The target is a type II toxin-antitoxin system RelE/ParE family toxin from Sphingomonadaceae.

Target sequence: MTEIIVSRQADDDFERIWLSVALDNDDAADRLLRAINTKIERLRIFPEIGRARDDLKPEARGLVHGSYLILYEYDAAADSVTIIAVVEGMRDLDRLF

Starting binder: MRFLLEFESGSRLILELPEVPGRQVTTLNAIFAFNDAAKKRPLFDENGIEVDKHELIKVIPLD

Structure prediction before any mutation:
């Protein structure tokens, strides 16, 4: 199975999303992050299902969950996926890059 | 791997998660473990004060 590596940026993104959503409803924040994690876990079997996002970063791919973009790279030689970021909307991308 | 959880009240908890070969232990894993535990029973800080799960404001990796 493909290895999943979570970058520091992506781990920080998970905490940011949790804290921002949990202010209103912590059960909703929990459901959101578990759904995002489930999509990330699918990459262990289907690492190339994300749409190409070379427009954002060379060789990057994206998965969408609601208003969130899960940005990642797949290294076929190592058979590993690196989760680069989890962002909401396109304006968040400008702040990250 | 250990995580420090900080609450609005000033309460603090240390949460330790087991490491699994081939799987990174992340802040997301700590949040899920905390939320699962809080659903099962009341949680108390080191001083015996019950924490309010709605007051979690920081999750800090320690290792």
């Amino acid at each position: 199975m493909t290895e999943i590596i979570v970058s520091r940026q992506a781990d920080d993104d998970f905490e940011r999303i949790w804290l921002s959503v949990a202010l209103d409803n912590d059960d909703a924040a929990d459901r959101l992050l578990r759904a995002i994690n489930t999509k990330i876990e699918r990459l262990r079997i289907f690492p190339e299902i994300g749409r190409a996002r070379d427009d954002l970063k060379p060789e990057a791919r994206g998965l969408v969950h609601g208003s969130y973009l899960i940005l990642y790279e797949y290294d076929a030689a190592a058979d590993s996926v690196t989760i680069i970021a989890v962002v909401e909307g396109m304006r968040d991308l400008d702040r990250l890059f | 791997m250990r995580f420090l959880l900080e609450f609005e009240s000033g309460s603090r908890l240390i949460l330790e998660l087991p490491e699994v070969p081939g799987r990174q232990v992340t802040t997301l894993n700590a949040i899920f473990a905390f939320n699962d535990a809080a659903k099962k029973r009341p949680l108390f800080d080191e001083n015996g004060i019950e924490v309010d799960k709605h007051e979690l404001i920081k999750v800090i990796p320690l290792d």

Nothing here has been measured: every structure and every effect on binding is a model's prediction.

The first candidate, L28M+I31V, lowers predicted binding relative to the starting design, our initial incumbent. Both positions lie in the binder's first helix, where L28 rests against the target's F14, L33 and N37, and I31 against its W18. Methionine is more flexible than leucine and valine is shorter than isoleucine, so either could loosen this largely hydrophobic fit. The model cannot place the candidate reliably, and both changes are dropped.

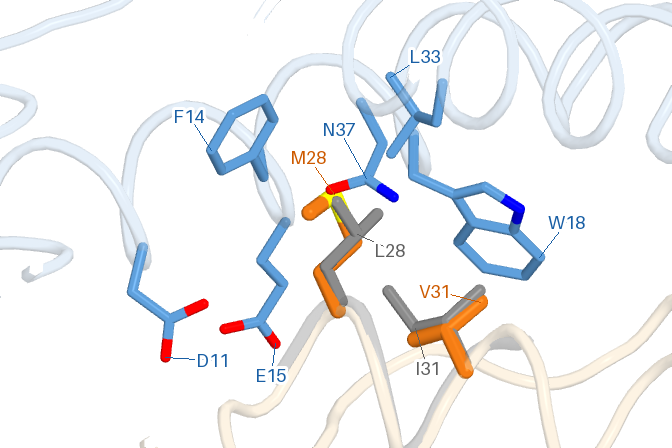
L28M+I31V near the target's F14, W18, L33 and N37, with old side chains gray, new ones orange and target residues blue. Only one of the repeated predictions is pictured each time, with dashes for its possible hydrogen bonds; the discussion ignores those that don't recur across predictions.

For F32Y, the predicted change in binding is a large decrease. In the same helix, F32 lies against the target's L33, R34 and N37. Tyrosine adds only a hydroxyl, yet the binder's placement becomes uncertain, perhaps because that polar group finds neither room nor a partner. The incumbent stands.

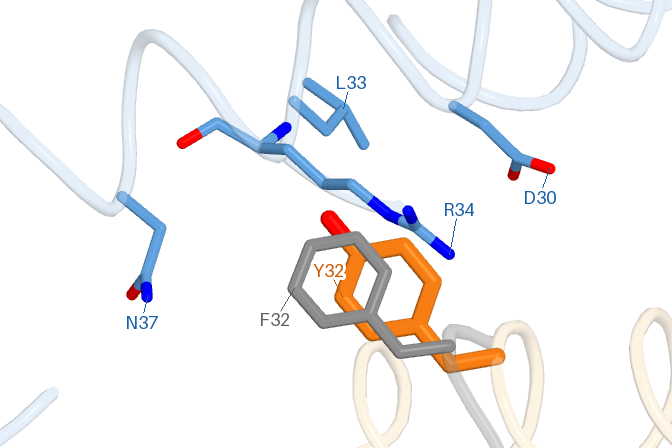
F32Y beside the target's D30, L33, R34 and N37.

Following Q24K+L28V, the modelled complex is far less stable. The binder's loop residue Q24 touches the target's V6 and hydrogen-bonds to its backbone. Lysine replaces that neutral amide with a charge, while valine shortens the side chain facing the target's F14 and L33. No dependable binding geometry emerges to separate these effects, and neither change is kept.

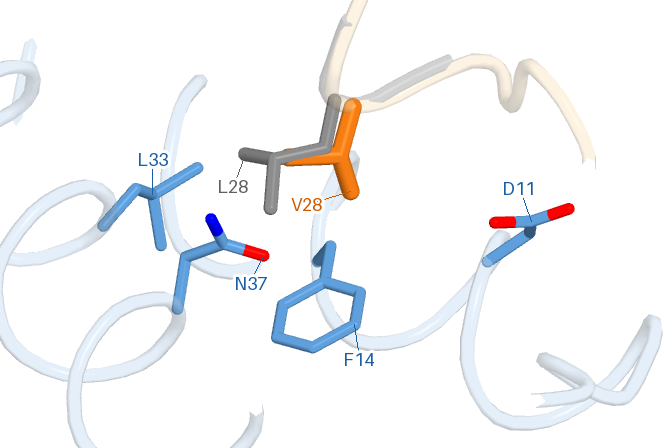
L28V with the target's D11, F14, L33 and N37.

With T27N+N35R in place, the binder is predicted to outperform the incumbent by a wide margin. Both changes are in the first helix. N35 touched the target's W18 and hydrogen-bonded to its D30; R35 keeps the W18 contact and forms salt bridges with the target's D26, D27 and D30. Arginine suits such a site, with a long stem to lie along the ring and a positive tip for the acids, though the binder's K53 loses its own bridge to D26. N27, like the threonine before it, holds the target's D11 through its backbone, and it now hydrogen-bonds to the target's E15. This candidate becomes the incumbent.

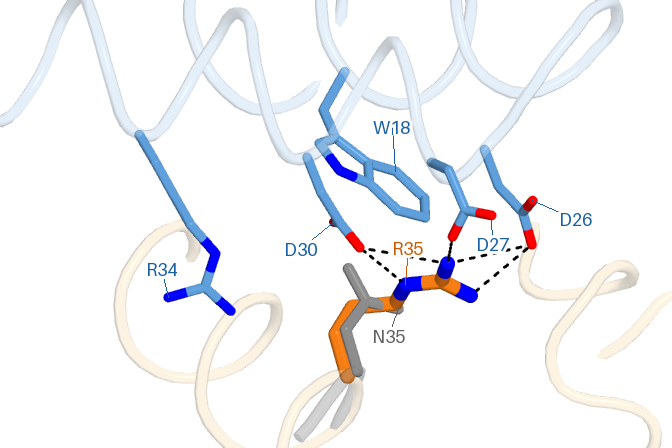
N35R among the target's W18, D26, D27, D30 and R34.

The P61R variant should bind the target more tightly than the incumbent. Position 61 is in the binder's third strand, and neither residue makes a consistent target contact in this comparison. Elsewhere, the binder's N27 trades its hydrogen bond to the target's E15 for more bonding to D11. Replacing proline may relax the strand, or the added positive charge may suit the acidic target surface, but the contacts do not settle it. P61R is carried forward.

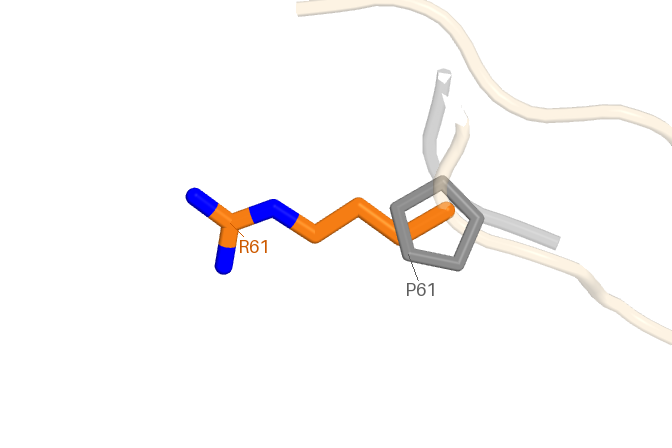
P61R, with no target residue close enough to be drawn.

With L28Y in place, the target is predicted to be engaged far worse than by the incumbent. The leucine fitted against the target's F14, L33 and N37, whereas the tyrosine variant cannot be positioned with confidence. As this is a lone change, it points directly at position 28, where a bulky ring with a polar tip probably does not fit. Leucine stays.

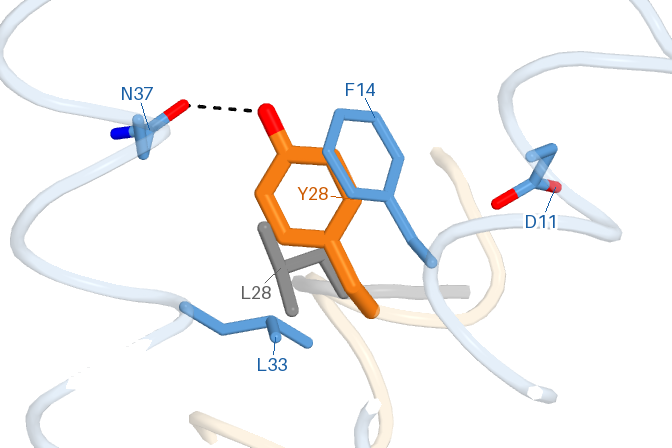
L28Y facing the target's D11, F14, L33 and N37.

Here R35N sharply lowers predicted binding. The restored asparagine still touches the target's W18 and hydrogen-bonds to its D30, but the arginine's salt bridges are gone. The binder's K53 pairs with the target's D26 and D27 instead, without making up the loss. This reversal isolates one half of T27N+N35R and shows that the arginine matters in its own right, so it is retained.

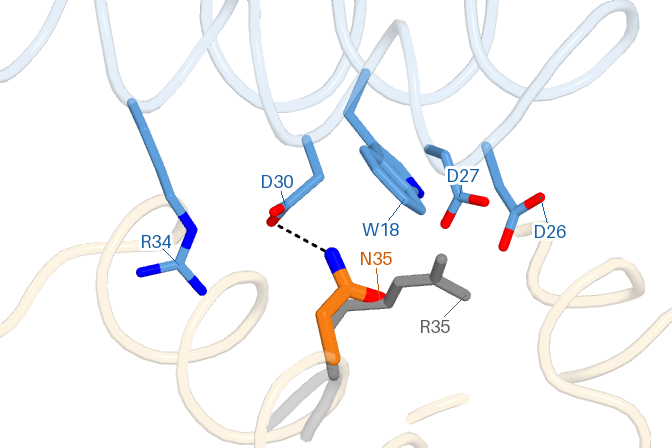
R35N near the target's W18, D26, D27 and D30.

For D36Q+V59Y, the model predicts a large decrease in binding. D36, in the binder's first helix, forms a salt bridge with the target's R34, which neutral glutamine only grazes. In the third strand, Y59 keeps valine's contacts with the target's E15 and also reaches its W18. The binder's R23 meanwhile loses its bridge to the target's E41. Lost charge pairing is a plausible cause, but the tyrosine may also be a poor fit. Both changes are discarded.

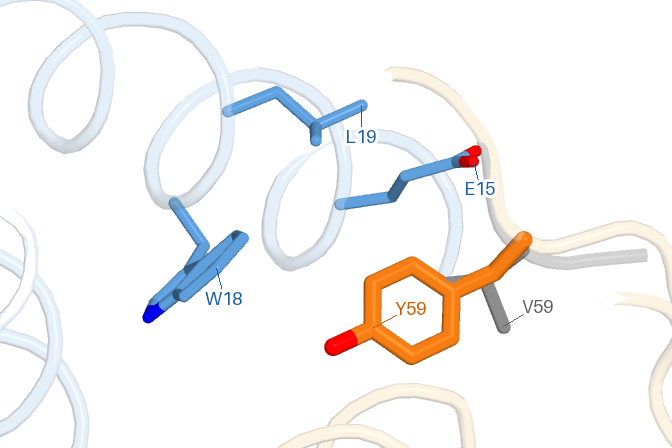
V59Y beside the target's E15, W18 and L19.

Following Q24M, the predicted complex is much less stable. Methionine still touches the target's V6, but it cannot reproduce glutamine's hydrogen bond to that residue's backbone. No other contact changes, which suggests that this bond is an important anchor for the binder's loop on the target's strand. Q24 remains.

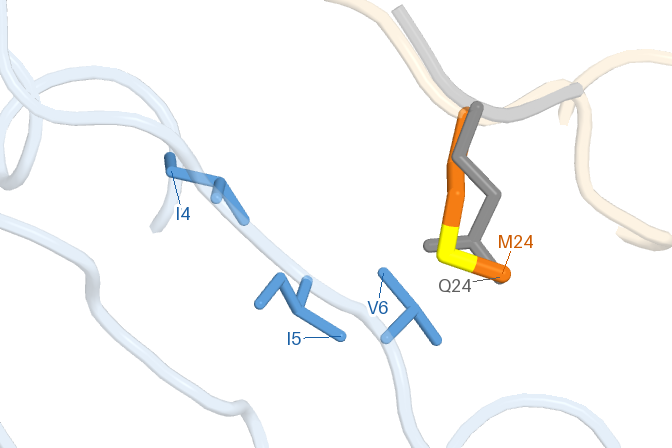
Q24M alongside the target's I4, I5 and V6.

With L56F+V59A in place, the binder underperforms the incumbent in the prediction. At loop position 56, phenylalanine meets the target's W18 and L19 just as leucine did. A59 keeps the backbone hydrogen bond to the target's E15 but loses valine's close fit against it. Farther away, the binder's N27 gives up side-chain hydrogen bonds to the target's D11, so the cost may come from a subtle repositioning of the binder. The incumbent holds.

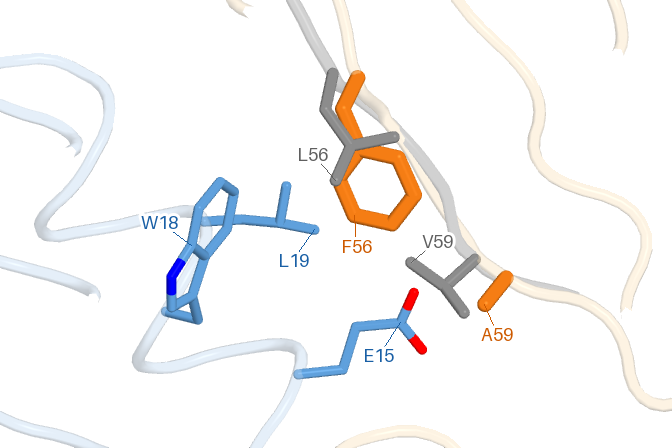
L56F+V59A near the target's E15, W18 and L19.

The R23K+N27S variant should bind the target less tightly than the incumbent. The binder's loop residue R23 forms a salt bridge with the target's E41, despite the nearby positive charge of its R44. Lysine keeps the charge but makes no lasting contact, perhaps for lack of reach. S27 still hydrogen-bonds to the target's D11, but loses asparagine's snug contact and its bond to the D11 backbone. Either loss could be responsible, and neither change is adopted.

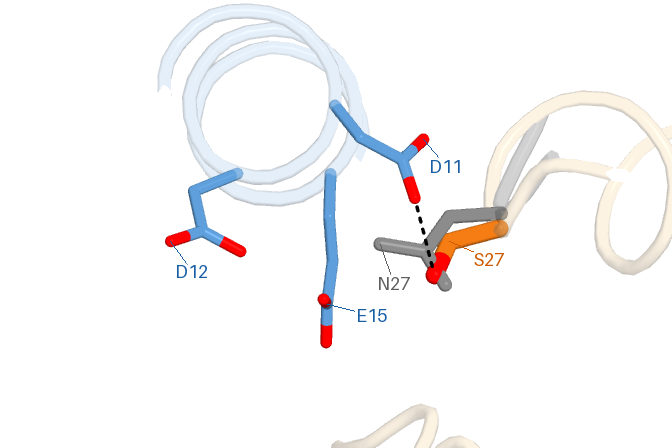
N27S with the target's D11, D12 and E15.

With L28I+R35T in place, modelled engagement of the target is far worse than with the incumbent. Threonine is too short and uncharged to replace arginine at the target's D26, D27 and D30, and isoleucine presents a differently branched shape to its F14 and L33. The model finds no convincing arrangement for the complex. Losing R35 was already costly by itself, so this rejected candidate says little about isoleucine.

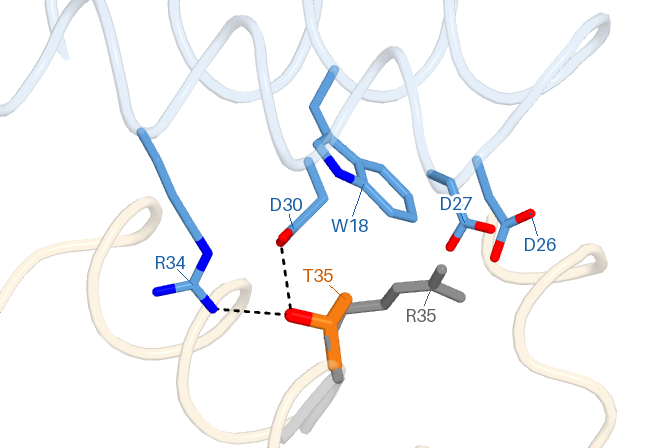
R35T near the target's W18, D26, D27 and D30.

Here R23D lowers predicted binding. The salt bridge to the target's E41 disappears, and although aspartate might in principle pair with the target's R44, it settles against neither residue. Reversing the charge probably fails because the short acid cannot reach R44 and has nothing to offer E41. The binder keeps R23.

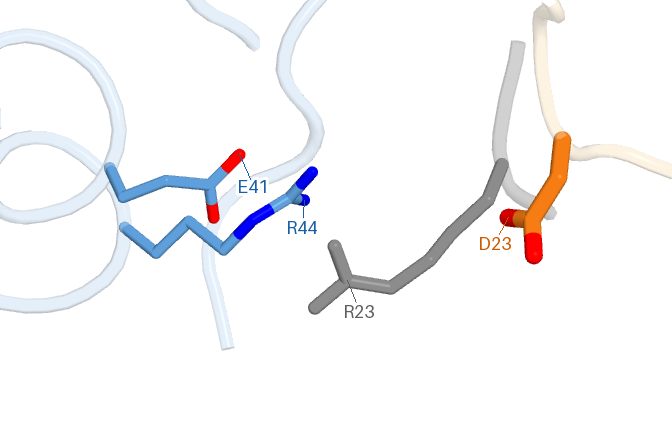
R23D near the target's E41 and R44.

For V59M, the predicted change in binding is essentially nil. Methionine loses valine's side-chain contact with the target's E15 but preserves the backbone hydrogen bond, while the binder's N27 gains a contact with that same glutamate. The binder's R23 also parts from the target's E41 and R44, so losing that salt bridge need not be costly in every setting. With no clear gain, V59 stays.

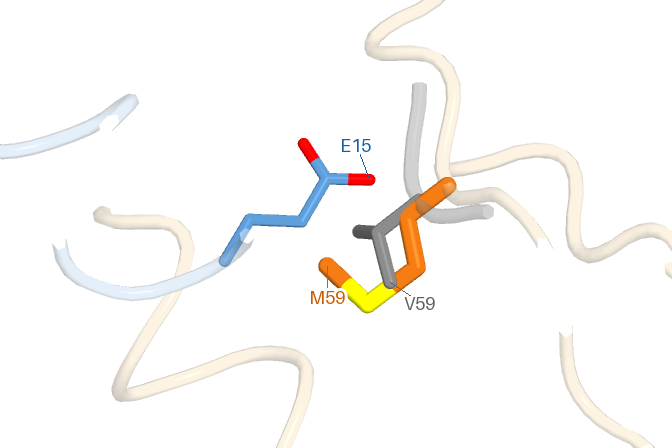
V59M next to the target's E15.

Following L43V+K53R, the modelled complex is more stable. Both positions are in binder loops. Position 43 has no persistent target contact before or after, and R53, like the lysine, only brushes the target's D26. The one new contact is between the binder's N27 and the target's E15. The contacts do little to explain the gain, and both changes pass into the new incumbent.

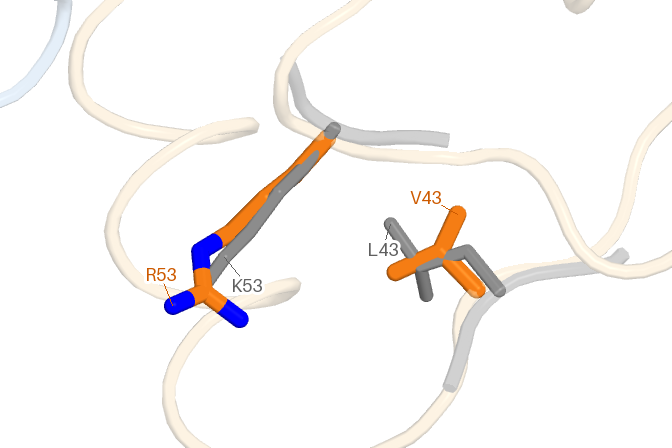
L43V+K53R, with no target residue near enough to be drawn.

With F32M+R35I in place, the binder is expected to fall far short of the incumbent. Methionine replaces the ring lying against the target's L33, R34 and N37, and isoleucine puts a hydrophobic group where arginine paired with the target's aspartates. The binding geometry becomes unreliable. Removing R35 could account for much of this, leaving methionine's effect unknown, and both changes are dropped.

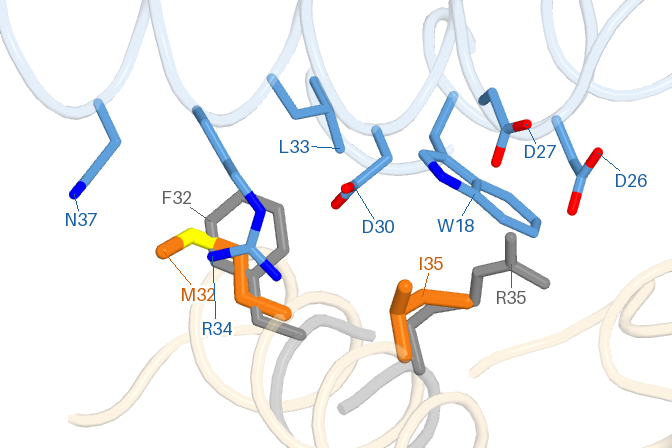
F32M+R35I near the target's W18, D26, D27, D30, L33, R34 and N37.

The F32L+R61H variant should bind the target more tightly than the incumbent. L32 keeps phenylalanine's contacts with the target's L33 and R34, but touches its D30 instead of N37. The binder's I31 now reaches the target's L33, its T26 reaches F14, and its R23 rests against R44. H61 gives up a salt bridge that R61 makes with the target's D11 in the incumbent. A smaller residue at 32 may let the helix settle closer, although the two changes are not tested apart. Both are carried forward.

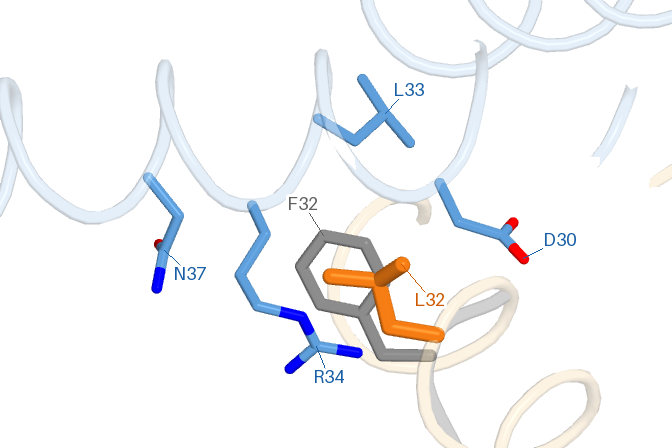
F32L against the target's D30, L33, R34 and N37.

With R23A+L28I in place, the target is predicted to be engaged much less well than by the incumbent. Alanine removes the side chain that met the target's E41 and R44, and isoleucine moves a branch closer to the backbone opposite the target's F14, L33 and N37. The model cannot settle on a placement. Since R23D alone was less damaging, isoleucine is a likely contributor, though this is unproven. The incumbent is unchanged.

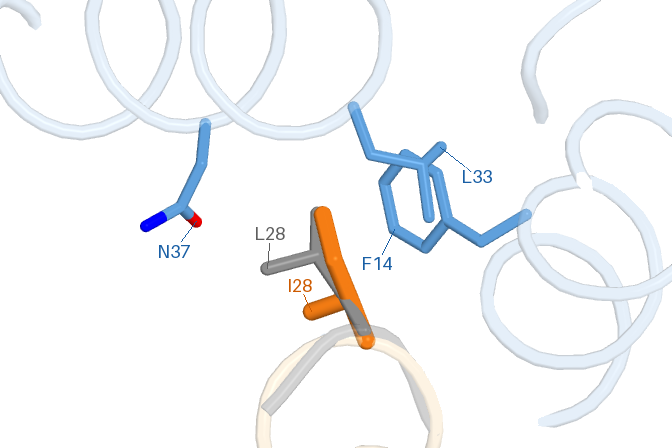
L28I facing the target's F14, L33 and N37.

Here R23E+L28F greatly lowers predicted binding. Glutamate puts a negative charge where arginine paired with the target's E41, and phenylalanine brings a rigid ring to leucine's site by the target's F14 and L33. The complex again lacks a trustworthy geometry. Crowding at position 28 would fit the L28Y result, but the charge reversal may contribute too. Neither change is kept.

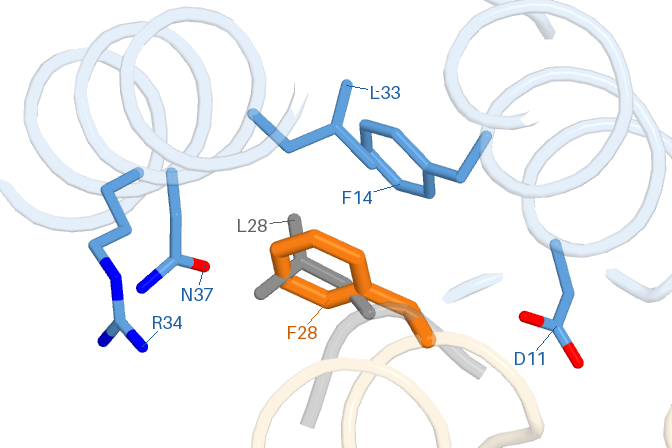
L28F near the target's D11, F14, L33, R34 and N37.

The best design overall is therefore the F32L+R61H candidate, which differs from the start by T27N+F32L+N35R+L43V+K53R+P61H. It is predicted to bind far better than the starting design, and its interface is modelled with confidence.

Final binder: MRFLLEFESGSRLILELPEVPGRQVTNLNAILAFRDAAKKRPVFDENGIEVDRHELIKVIHLD

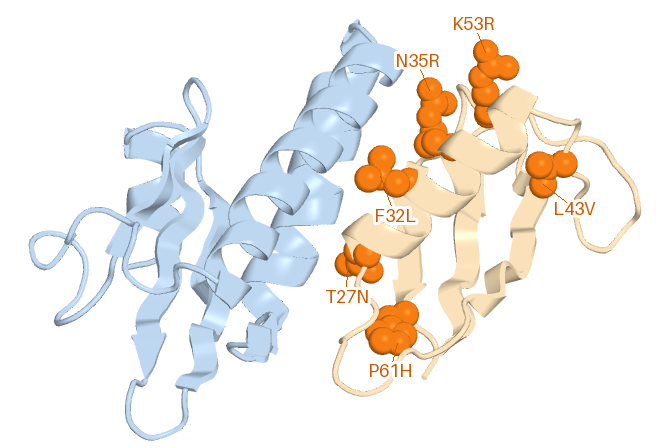
The whole final complex, with the target pale blue, the binder pale orange and side chains that differ from the start as orange spheres.

The predictions favor a binder helix that lays moderately sized hydrophobic side chains against the target's F14, W18 and L33, here L28, I31 and L32, with the binder's L56 also covering W18. Position 28 appears to need leucine: every candidate replacing it loses a reliable placement, although only tyrosine is tried alone. Position 32 accepts phenylalanine or leucine, while tyrosine is disfavored.

Around this core, the predictions favor complementary charges. The clearest case is arginine at binder position 35, lying along the target's W18 and pairing with its D26, D27 and D30, where shorter, neutral residues fare badly. The binder's K39 and H54 also meet this acidic patch. An acid at binder position 36 for the target's R34 and an arginine at 23 for its E41 are favored too, on less clear-cut evidence.

The modelled interface also relies on hydrogen bonds, from the binder's Q24 to the backbone of the target's V6, from N27 to the target's D11, and from the backbone at position 59 to the target's E15. Position 59 tolerates methionine as well as valine, and the gains involving binder positions 43, 53 and 61 have no clear explanation in the contacts. Above all, the predictions argue against reshaping position 28, removing the arginine at 35, or exchanging the amide at 24 for a side chain that cannot bond to the target's backbone.